Nanobody design against the bacterial glycine cleavage system H protein

The binder covered a patch of strands and loops on the bacterial glycine cleavage system H protein, where valines, alanines and a phenylalanine lie among acidic side chains. It was a nanobody (VHH) of 125 residues and reached this surface with all three of its binding loops, CDR1, CDR2 and CDR3. All structures and binding outcomes here were computed, and none has been backed by experiment.

Target sequence: MKYTEEHEWLLPDGDDLITVGITSHAAEQLGDVVFVELPEVGTEVSKDDEIVVIESVKAASDILAPLDGEIVEVNEALVDNPGKINDDPQGDAWFFKIKPADLSPMDDYMDDAGYKAFIS

Starting binder sequence: QVQLQESGGGLVQPGGSLRLSCAASGFTSSRVLLSWVRQAPGEGREWVSYIYLYTGYIYYADSVKGRFTIARDNVKNTLYLLMDSLKSDDTAVYYCARRRFYRSPSGRFESELVWGQGTQVTVSS

Predicted structure:
């Protein structure tokens, strides 16, 4: 599993796909999530495109595309139950799956130890 | 500039009821979260209830669920908190708060938070 400086977790799931969500640290800083806007499946994205909107009692946030690719799946359960993001951010509350154009950017992201040091 | 003005606080006996009002004008966007937040002396702020106008989603804290009701009058642009079965633990200053979500000219998704001045609720025997 890899992590970004934007508090995203990135999980390769064995089918050339990357599952993306936010860390428990990010969810705690956001507070109660009241609304999420997910991308359309089939959308082609470039790294740093704004692709998810999160609205909470404490903040507004974007999730940026961590790498170039195509959005192939979204977690529609979050639309009906945005609070799941606070309950299980690094499990069931994944946001989207991306099929990357090139996996090499994954090598530049932090591992678990690196991320723990980053947020300390 | 949106301004928020609370009213309806006061002294009430345990088991009593109050209705708080928050006059809030200038709504031109549906991406607005309206909240009631309370703060007891020496304690942090507690979000007791909110309504997200874009979706109609309503939240109640466990401490007030079943006793408090948030309501909105769109014609009068007024947010209400109907408080029933009041307890001494409900004693606090109650604030109305408004968070508006928007995309800035720079393209970033941002929000603006505005607080009212607060109204005192005291529940005492």
């Amino acid at each position: 599993m890899k992590y970004t400086e934007e508090h995203e977790w990135l999980l390769p799931d064995g089918d050339d796909l990357i599952t993306v969500g936010i860390t428990s640290h990010a969810a705690e800083q956001l507070g109660d999530v009241v609304f999420v806007e997910l991308p359309e499946v089939g959308t082609e994205v470039s790294k740093d495109d704004e692709i998810v909107v999160i609205e909470s009692v404490k903040a507004a946030s974007d999730i940026l595309a961590p790498l170039d690719g195509e959005i192939v799946e979204v977690n529609e359960a979050l639309v009906d139950n945005p609070g799941k993001i606070n309950d299980d951010p690094q499990g069931d509350a994944w946001f989207f799956k991306i099929k990357p154009a090139d996996l090499s950017p994954m090598d530049d992201y932090m591992d678990d130890a690196g991320y723990k040091a980053f947020i300390s | 500039q949106v301004q928020l003005q609370e009213s309806g606080g006061g002294l009430v006996q345990p088991g009593g009821s109050l209705r708080l009002s928050c006059a809030a004008s200038g709504f031109t966007s549906s991406r607005v979260l309206l909240s009631w937040v309370r703060q007891a002396p020496g304690e942090g702020r507690e979000w007791v209830s909110y309504i997200y106008l874009y979706t109609g989603y309503i939240y109640y804290a466990d401490s007030v669920k079943g006793r408090f009701t948030i309501a909105r009058d769109n014609v009068k642009n007024t947010l209400y908190l109907l408080m029933d079965s009041l307890k001494s633990d409900d004693t606090a200053v109650y604030y109305c708060a408004r968070r508006r979500f928007y995309r800035s000219p720079s393209g970033r998704f941002e929000s603006e938070l505005v607080w009212g001045q607060g109204t005192q609720v005291t529940v005492s025997s």

Residues are numbered sequentially along each chain, not by an antibody scheme. Each variant was made from the best design so far and compared with it.

Variant 1. R99K changed a CDR3 arginine that lay against the target's V57 and K58 and hydrogen-bonded to the backbone of both. With R99K, the binder was predicted to bind the target less avidly. The lysine kept only the contact with target V57. Since the positive charge was preserved, the loss of the backbone hydrogen bonds was the likelier cause.

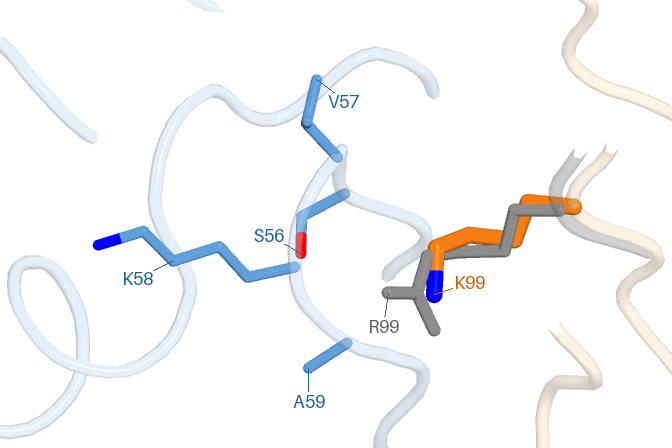
R99K beside target residues V57 and K58, with the old side chain in gray, the new one in orange and the target's residues in blue. Throughout, dashed lines are the polar contacts of just the one model drawn; the text follows the consensus of the predictions, so the two can differ.

Variant 2. F101M replaced a CDR3 phenylalanine that rested on the target's E55 and A60. With F101M installed, the design was computed to be a far inferior binder. No reliable placement on the target emerged, so new contacts could not be read. A flexible methionine may have been a poor substitute for a flat, rigid ring of that size.

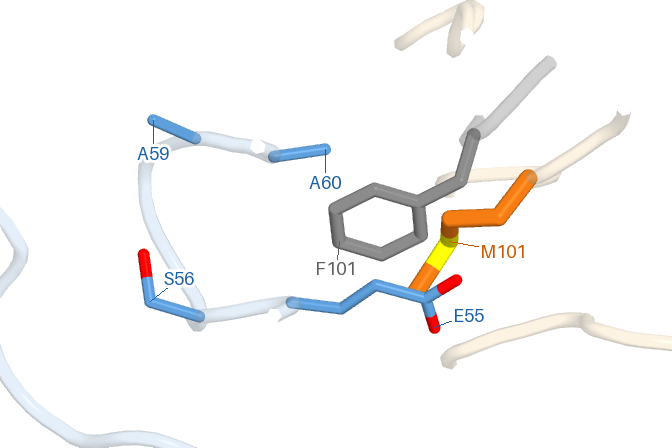
F101M with target residues E55, S56, A59 and A60.

Variant 3. S111A removed the hydroxyl from a CDR3 serine that only grazed the target's A59 and A60. Predicted binding with S111A worsened sharply. The model gave no trustworthy complex, and the serine's faint contacts did not explain so large an effect.

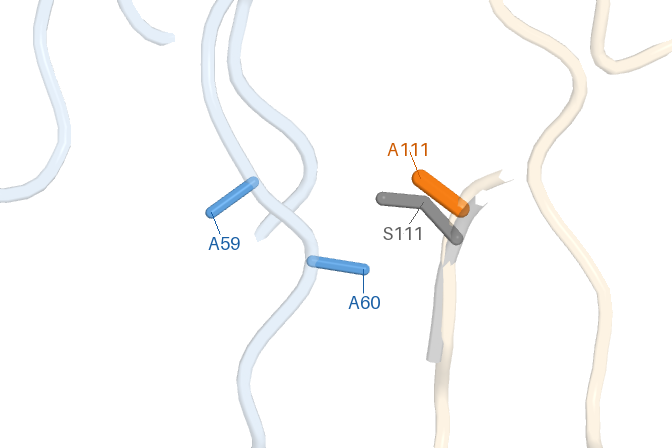
S111A next to target residues A59 and A60.

Variant 4. R99Y put an aromatic ring in place of the arginine that bonded to the backbone of target V57 and K58. When it came to R99Y, modelled binding got much worse. The binder could not be placed with confidence, perhaps because a bulky, stiff ring did not fit against this target loop.

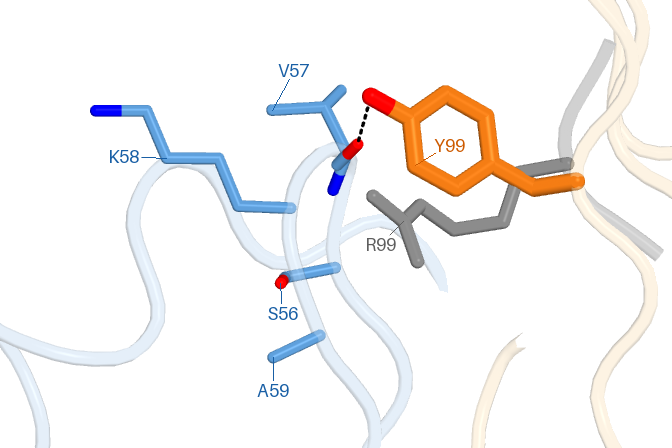
R99Y alongside the target's S56, V57, K58 and A59.

Variant 5. R99Y and F101R together replaced the arginine on the target's V57 and K58 and the phenylalanine on its E55 and A60. Carrying both, the binder was severely impaired in predicted binding relative to the best design so far. Its position on the target was uncertain. R99Y had been as damaging alone, so the pair revealed little about F101R.

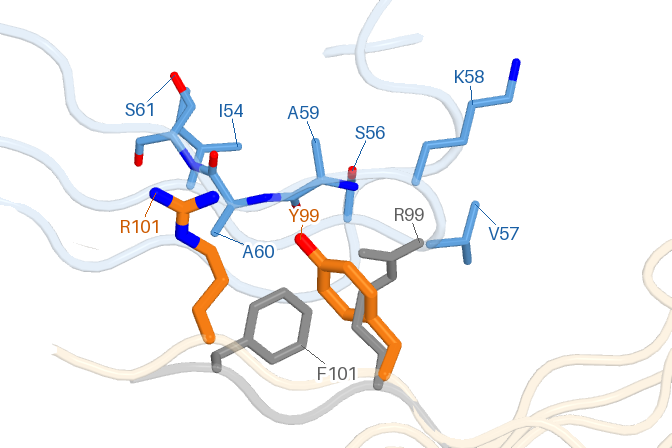
R99Y and F101R, with the variant laid onto the earlier design's pose, beside target residues I54 through S61.

Variant 6. S111D put an acid in place of the serine that lightly brushed target A59 and A60. Our calculations indicated that S111D disfavored complex formation. The aspartate pressed against both alanines and hydrogen-bonded to the backbone of A60, but binder L33 lost its contact with target V34, and binder R103 lost its salt bridge to target D62. The local gain apparently came at a greater cost elsewhere, and extra negative charge may have suited this acidic surface poorly.

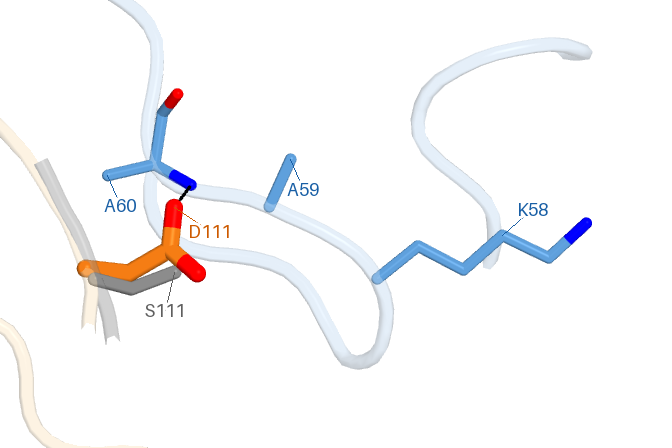
S111D with target residues K58, A59 and A60.

Variant 7. F101R alone exchanged the ring lying on target E55 and A60 for a long, positively charged side chain. With F101R, the binder was expected to bind far less avidly. No convincing bound arrangement was found. Although an arginine might in principle pair with target E55, the site seemed to need the phenyl ring's shape more than a complementary charge.

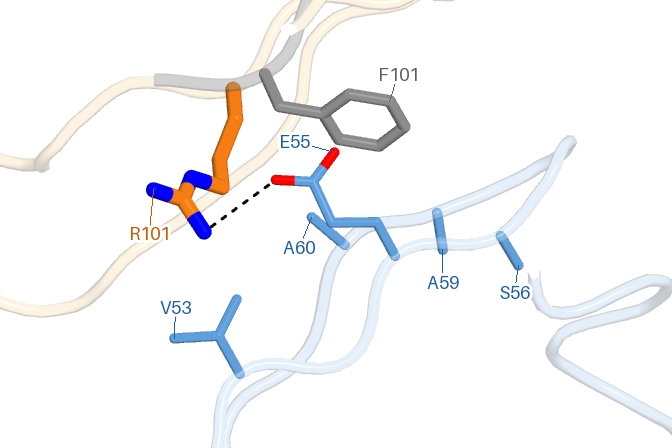
F101R near target residues V53, E55 and A60.

Variant 8. R99T put a short, branched, polar residue in place of the arginine that gripped target V57 and K58. With R99T installed, the design was predicted to be a superior binder, and the change was carried forward. The threonine kept both the packing and the backbone hydrogen bond at target V57. Binder W47, in the framework, now reached V57 too, while binder S111 settled against target A59 and bonded to the backbone of target A60. Binder R103 lost its salt bridge to target D62. The smaller side chain probably let the target loop sit closer to the binder.

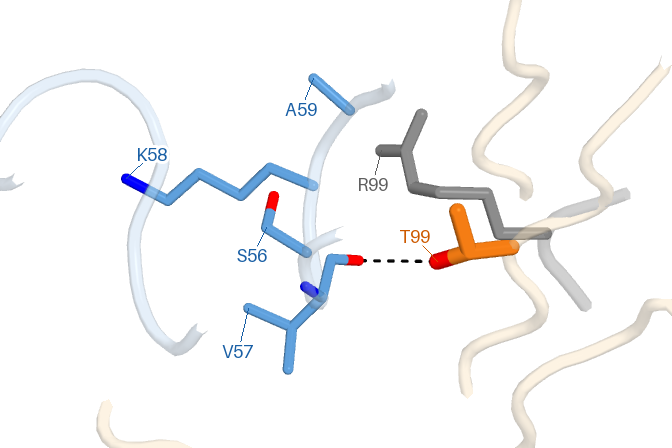
R99T beside the target's S56, V57, K58 and A59.

Variant 9. F109I and L113V changed two CDR3 residues: a phenylalanine lying across target V53, E55 and A60, and a leucine that scarcely reached target V57 and K58. Computed binding with the pair improved, and both changes were kept alongside R99T. The isoleucine lay along target A60, S61 and D62, while the valine made no consistent contact. Binder Y57 gained contacts with target V34 and P82, and binder R103 regained its salt bridge to target D62. However, binder T99 lost its hold on target V57, and binder S111 its hydrogen bond to target A60. The smaller residues may have let the loops reseat, but neither change was tested alone.

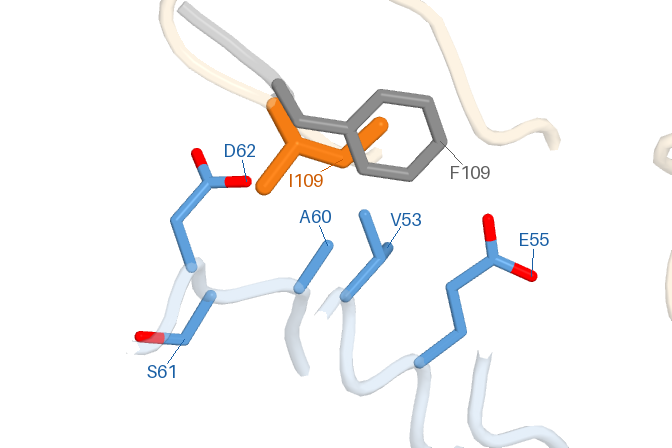
F109I with target residues V53, E55, A60, S61 and D62.

Variant 10. Y57L and R103N replaced the CDR2 tyrosine touching target V34 and P82 and the CDR3 arginine that formed salt bridges with target E50 and D62. When it came to this pair, predicted binding got much worse. The model could not settle on a complex. A neutral asparagine cannot form salt bridges, which was a plausible cause, although the loss of the tyrosine could also have contributed.

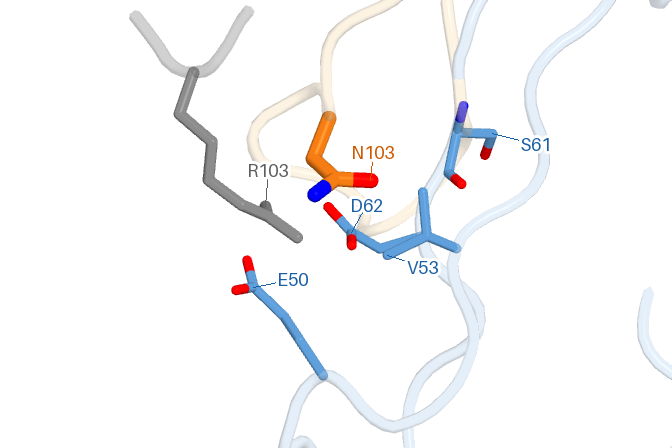
R103N, with the variant laid onto the earlier design's pose, near target residues E50 and D62.

Variant 11. Y52N shortened a CDR2 tyrosine that covered target V34 and F35 and hydrogen-bonded to target E55. Carrying Y52N, the binder was impaired in modelled binding relative to the best design so far. The asparagine bonded to the backbone of target V34, and binder T99 recovered its bond to target V57. Against that, binder R31 lost its salt bridge to target E37, and binder Y57 came away from target V34 and P82. The ring probably both covered the hydrophobic patch and supported its neighbours.

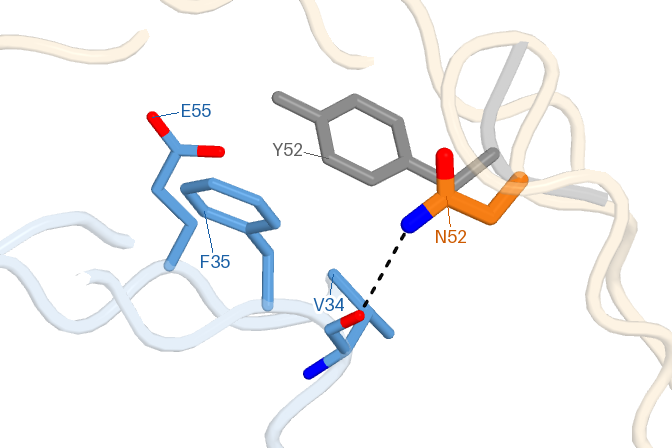
Y52N beside target residues V34, F35 and E55.

Variant 12. F101W enlarged the aromatic side chain that sat on target E55 and A60. Our calculations indicated that F101W strongly disfavored complex formation. Yet the tryptophan kept both contacts, reached target V34 and hydrogen-bonded to the backbone of target S56 and A59. These contacts did not explain the result. Taken with methionine and arginine, it suggested a site closely matched to phenylalanine.

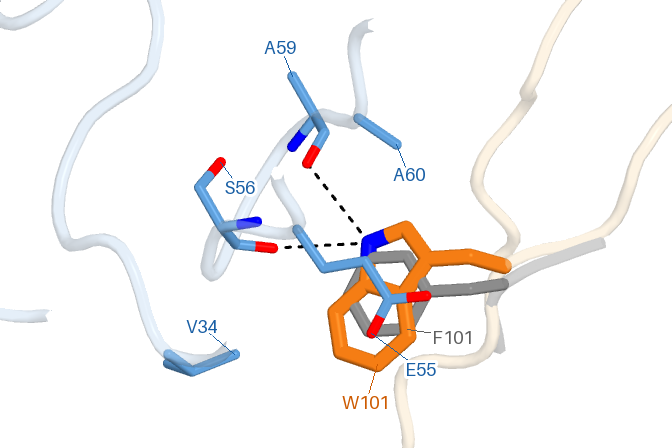
F101W among target residues V34, E55, S56, A59 and A60.

Variant 13. Y50K replaced a CDR2 tyrosine that hydrogen-bonded to target D32 and nestled against target D32, V34 and V57. With Y50K, the binder was predicted to bind much less avidly. No dependable binding geometry remained. Lysine offered a charge to the aspartate, but presumably could not fill the ring's place against the valines.

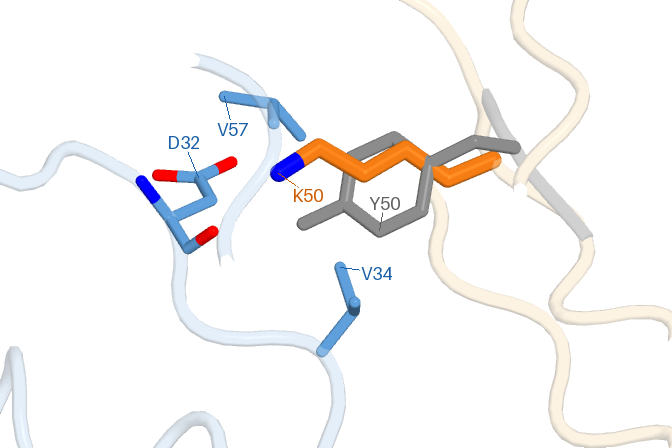
Y50K, with the variant laid onto the earlier design's pose, beside target residues D32, V34 and V57.

Variant 14. Y50M and Y57L swapped two CDR2 tyrosines for nonaromatic, hydrophobic residues. The first had touched target D32, V34 and V57, and the second target V34 and P82. With both installed, the design was computed to be a far inferior binder. It shifted on the target, leaving the methionine touching only V34 and the leucine without a stable partner. Binder Y59 moved onto target V34 as binder Y52 left it, and binder R103 lost its salt bridge to target E50. Hydrophobicity alone seemed insufficient to hold the original orientation, though the effects of the two changes could not be separated.

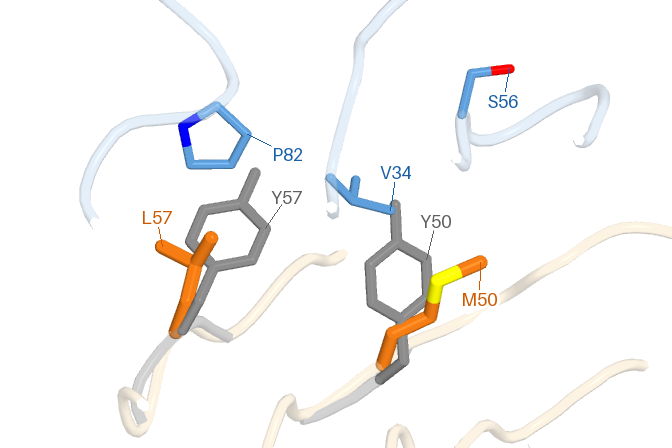
Y50M and Y57L, with the old binder laid onto the new pose, near target residues V34, S56 and P82.

Variant 15. S111T added a methyl group to the serine that now rested on target A59. Predicted binding with S111T held about level, and the change was not kept. The threonine touched target A59 and A60, and binder T99 regained its hydrogen bond to the backbone of target V57. The added contacts brought no clear benefit, possibly because the extra bulk offset them.

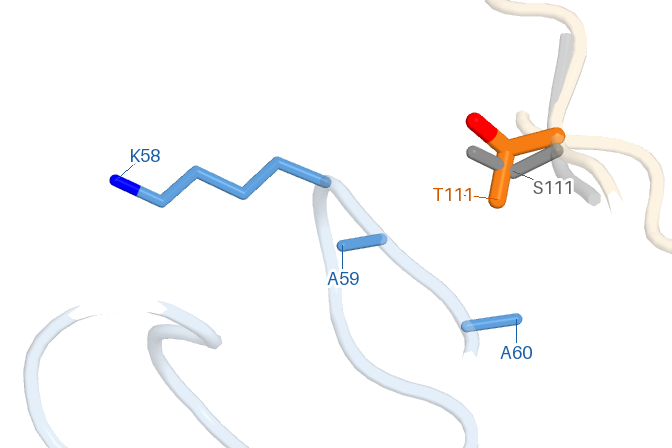
S111T next to target residues K58, A59 and A60.

Variant 16. R103L put a nonpolar residue in place of the arginine paired with target E50 and D62. When it came to R103L, computed binding got much worse. The binder no longer had a well-defined position. As with the asparagine in variant 10, the positive charge was gone, and this single change supported the inference that the salt bridges were an important anchor.

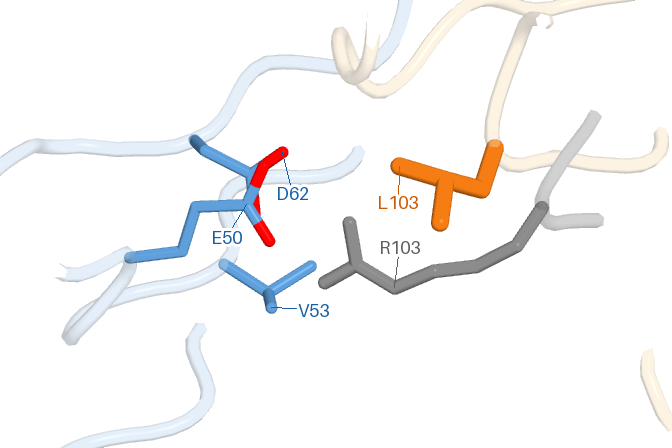
R103L, with the variant laid onto the earlier design's pose, beside target residues E50, V53 and D62.

Variant 17. S111A again trimmed the serine on target A59, this time in a binder containing R99T, F109I and L113V. Carrying S111A, the binder was improved in predicted binding relative to the best design so far, and the change was kept. The alanine stayed on target A59, binder T99 regained both its packing and its backbone hydrogen bond at target V57, and binder F101 added a contact with target S56. The same change had been strongly unfavorable in variant 3. The intervening changes had probably reseated CDR3 so that a small nonpolar residue now fitted here.

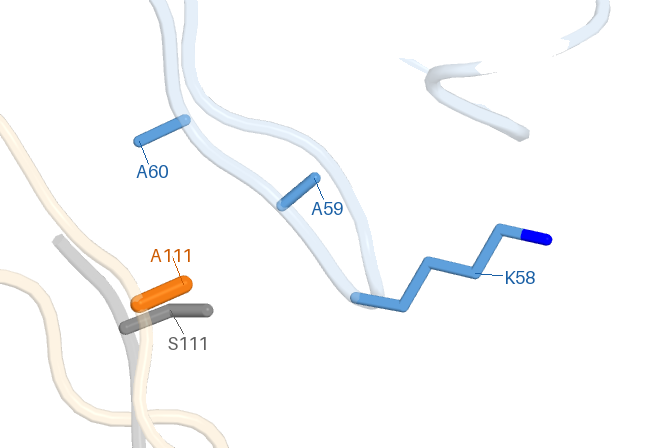
S111A with target residues K58, A59 and A60.

Variant 18. Y59L replaced a CDR2 tyrosine that made only glancing contact with target D32. Our calculations indicated that Y59L disfavored complex formation, and it was not kept. The leucine had no persistent contact with the target. So small a difference in contacts did not account for the result, though the tyrosine may have helped to support CDR2.

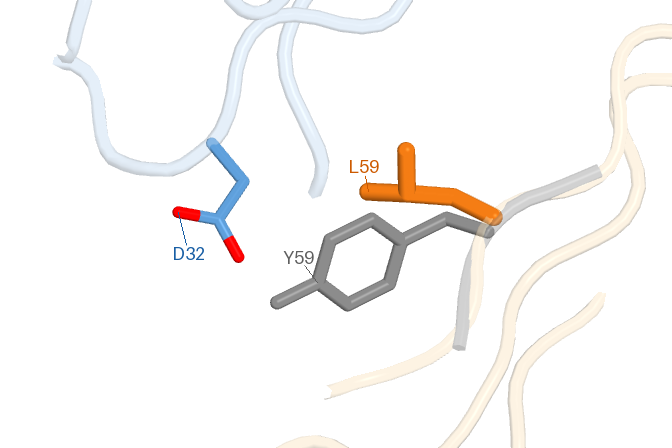
Y59L near target residue D32.

The best design overall was variant 17, which carried R99T, F109I, S111A and L113V. It was predicted to bind far better than the starting design, and its interface was modelled with confidence.

Final binder sequence: QVQLQESGGGLVQPGGSLRLSCAASGFTSSRVLLSWVRQAPGEGREWVSYIYLYTGYIYYADSVKGRFTIARDNVKNTLYLLMDSLKSDDTAVYYCARTRFYRSPSGRIEAEVVWGQGTQVTVSS

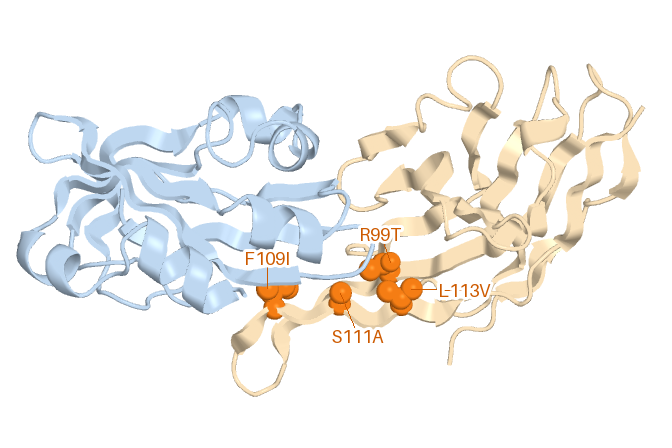
The whole final complex, with the target in pale blue, the binder in pale orange and the side chains that differ from the start as orange spheres.

Taken together, the predictions favored a binder that covered the target's hydrophobic residues with aromatic rings and met its outlying acids with arginines. Binder Y50, Y52, Y54 and Y57, helped by L33, W47 and T55, covered target V34, F35, V57 and P82, while the tyrosines at 50 and 52 also hydrogen-bonded to target D32 and E55, respectively. Binder R103 paired with target E50 and D62. Binder R31, which was never varied, paired with target E37 and E55.

In CDR3, the predictions favored phenylalanine at 101 over every alternative tried, with compact residues nearby: threonine at 99 against target V57, isoleucine at 109 along target A60 to D62 in combination with valine at 113, and, once those were present, alanine at 111 against target A59. They argued against replacing the tested CDR2 tyrosines with nonaromatic residues, removing the charge at 103, or placing lysine or tyrosine at 99 or aspartate at 111. Extra local contacts, as with tryptophan at 101, were no guarantee of better predicted binding.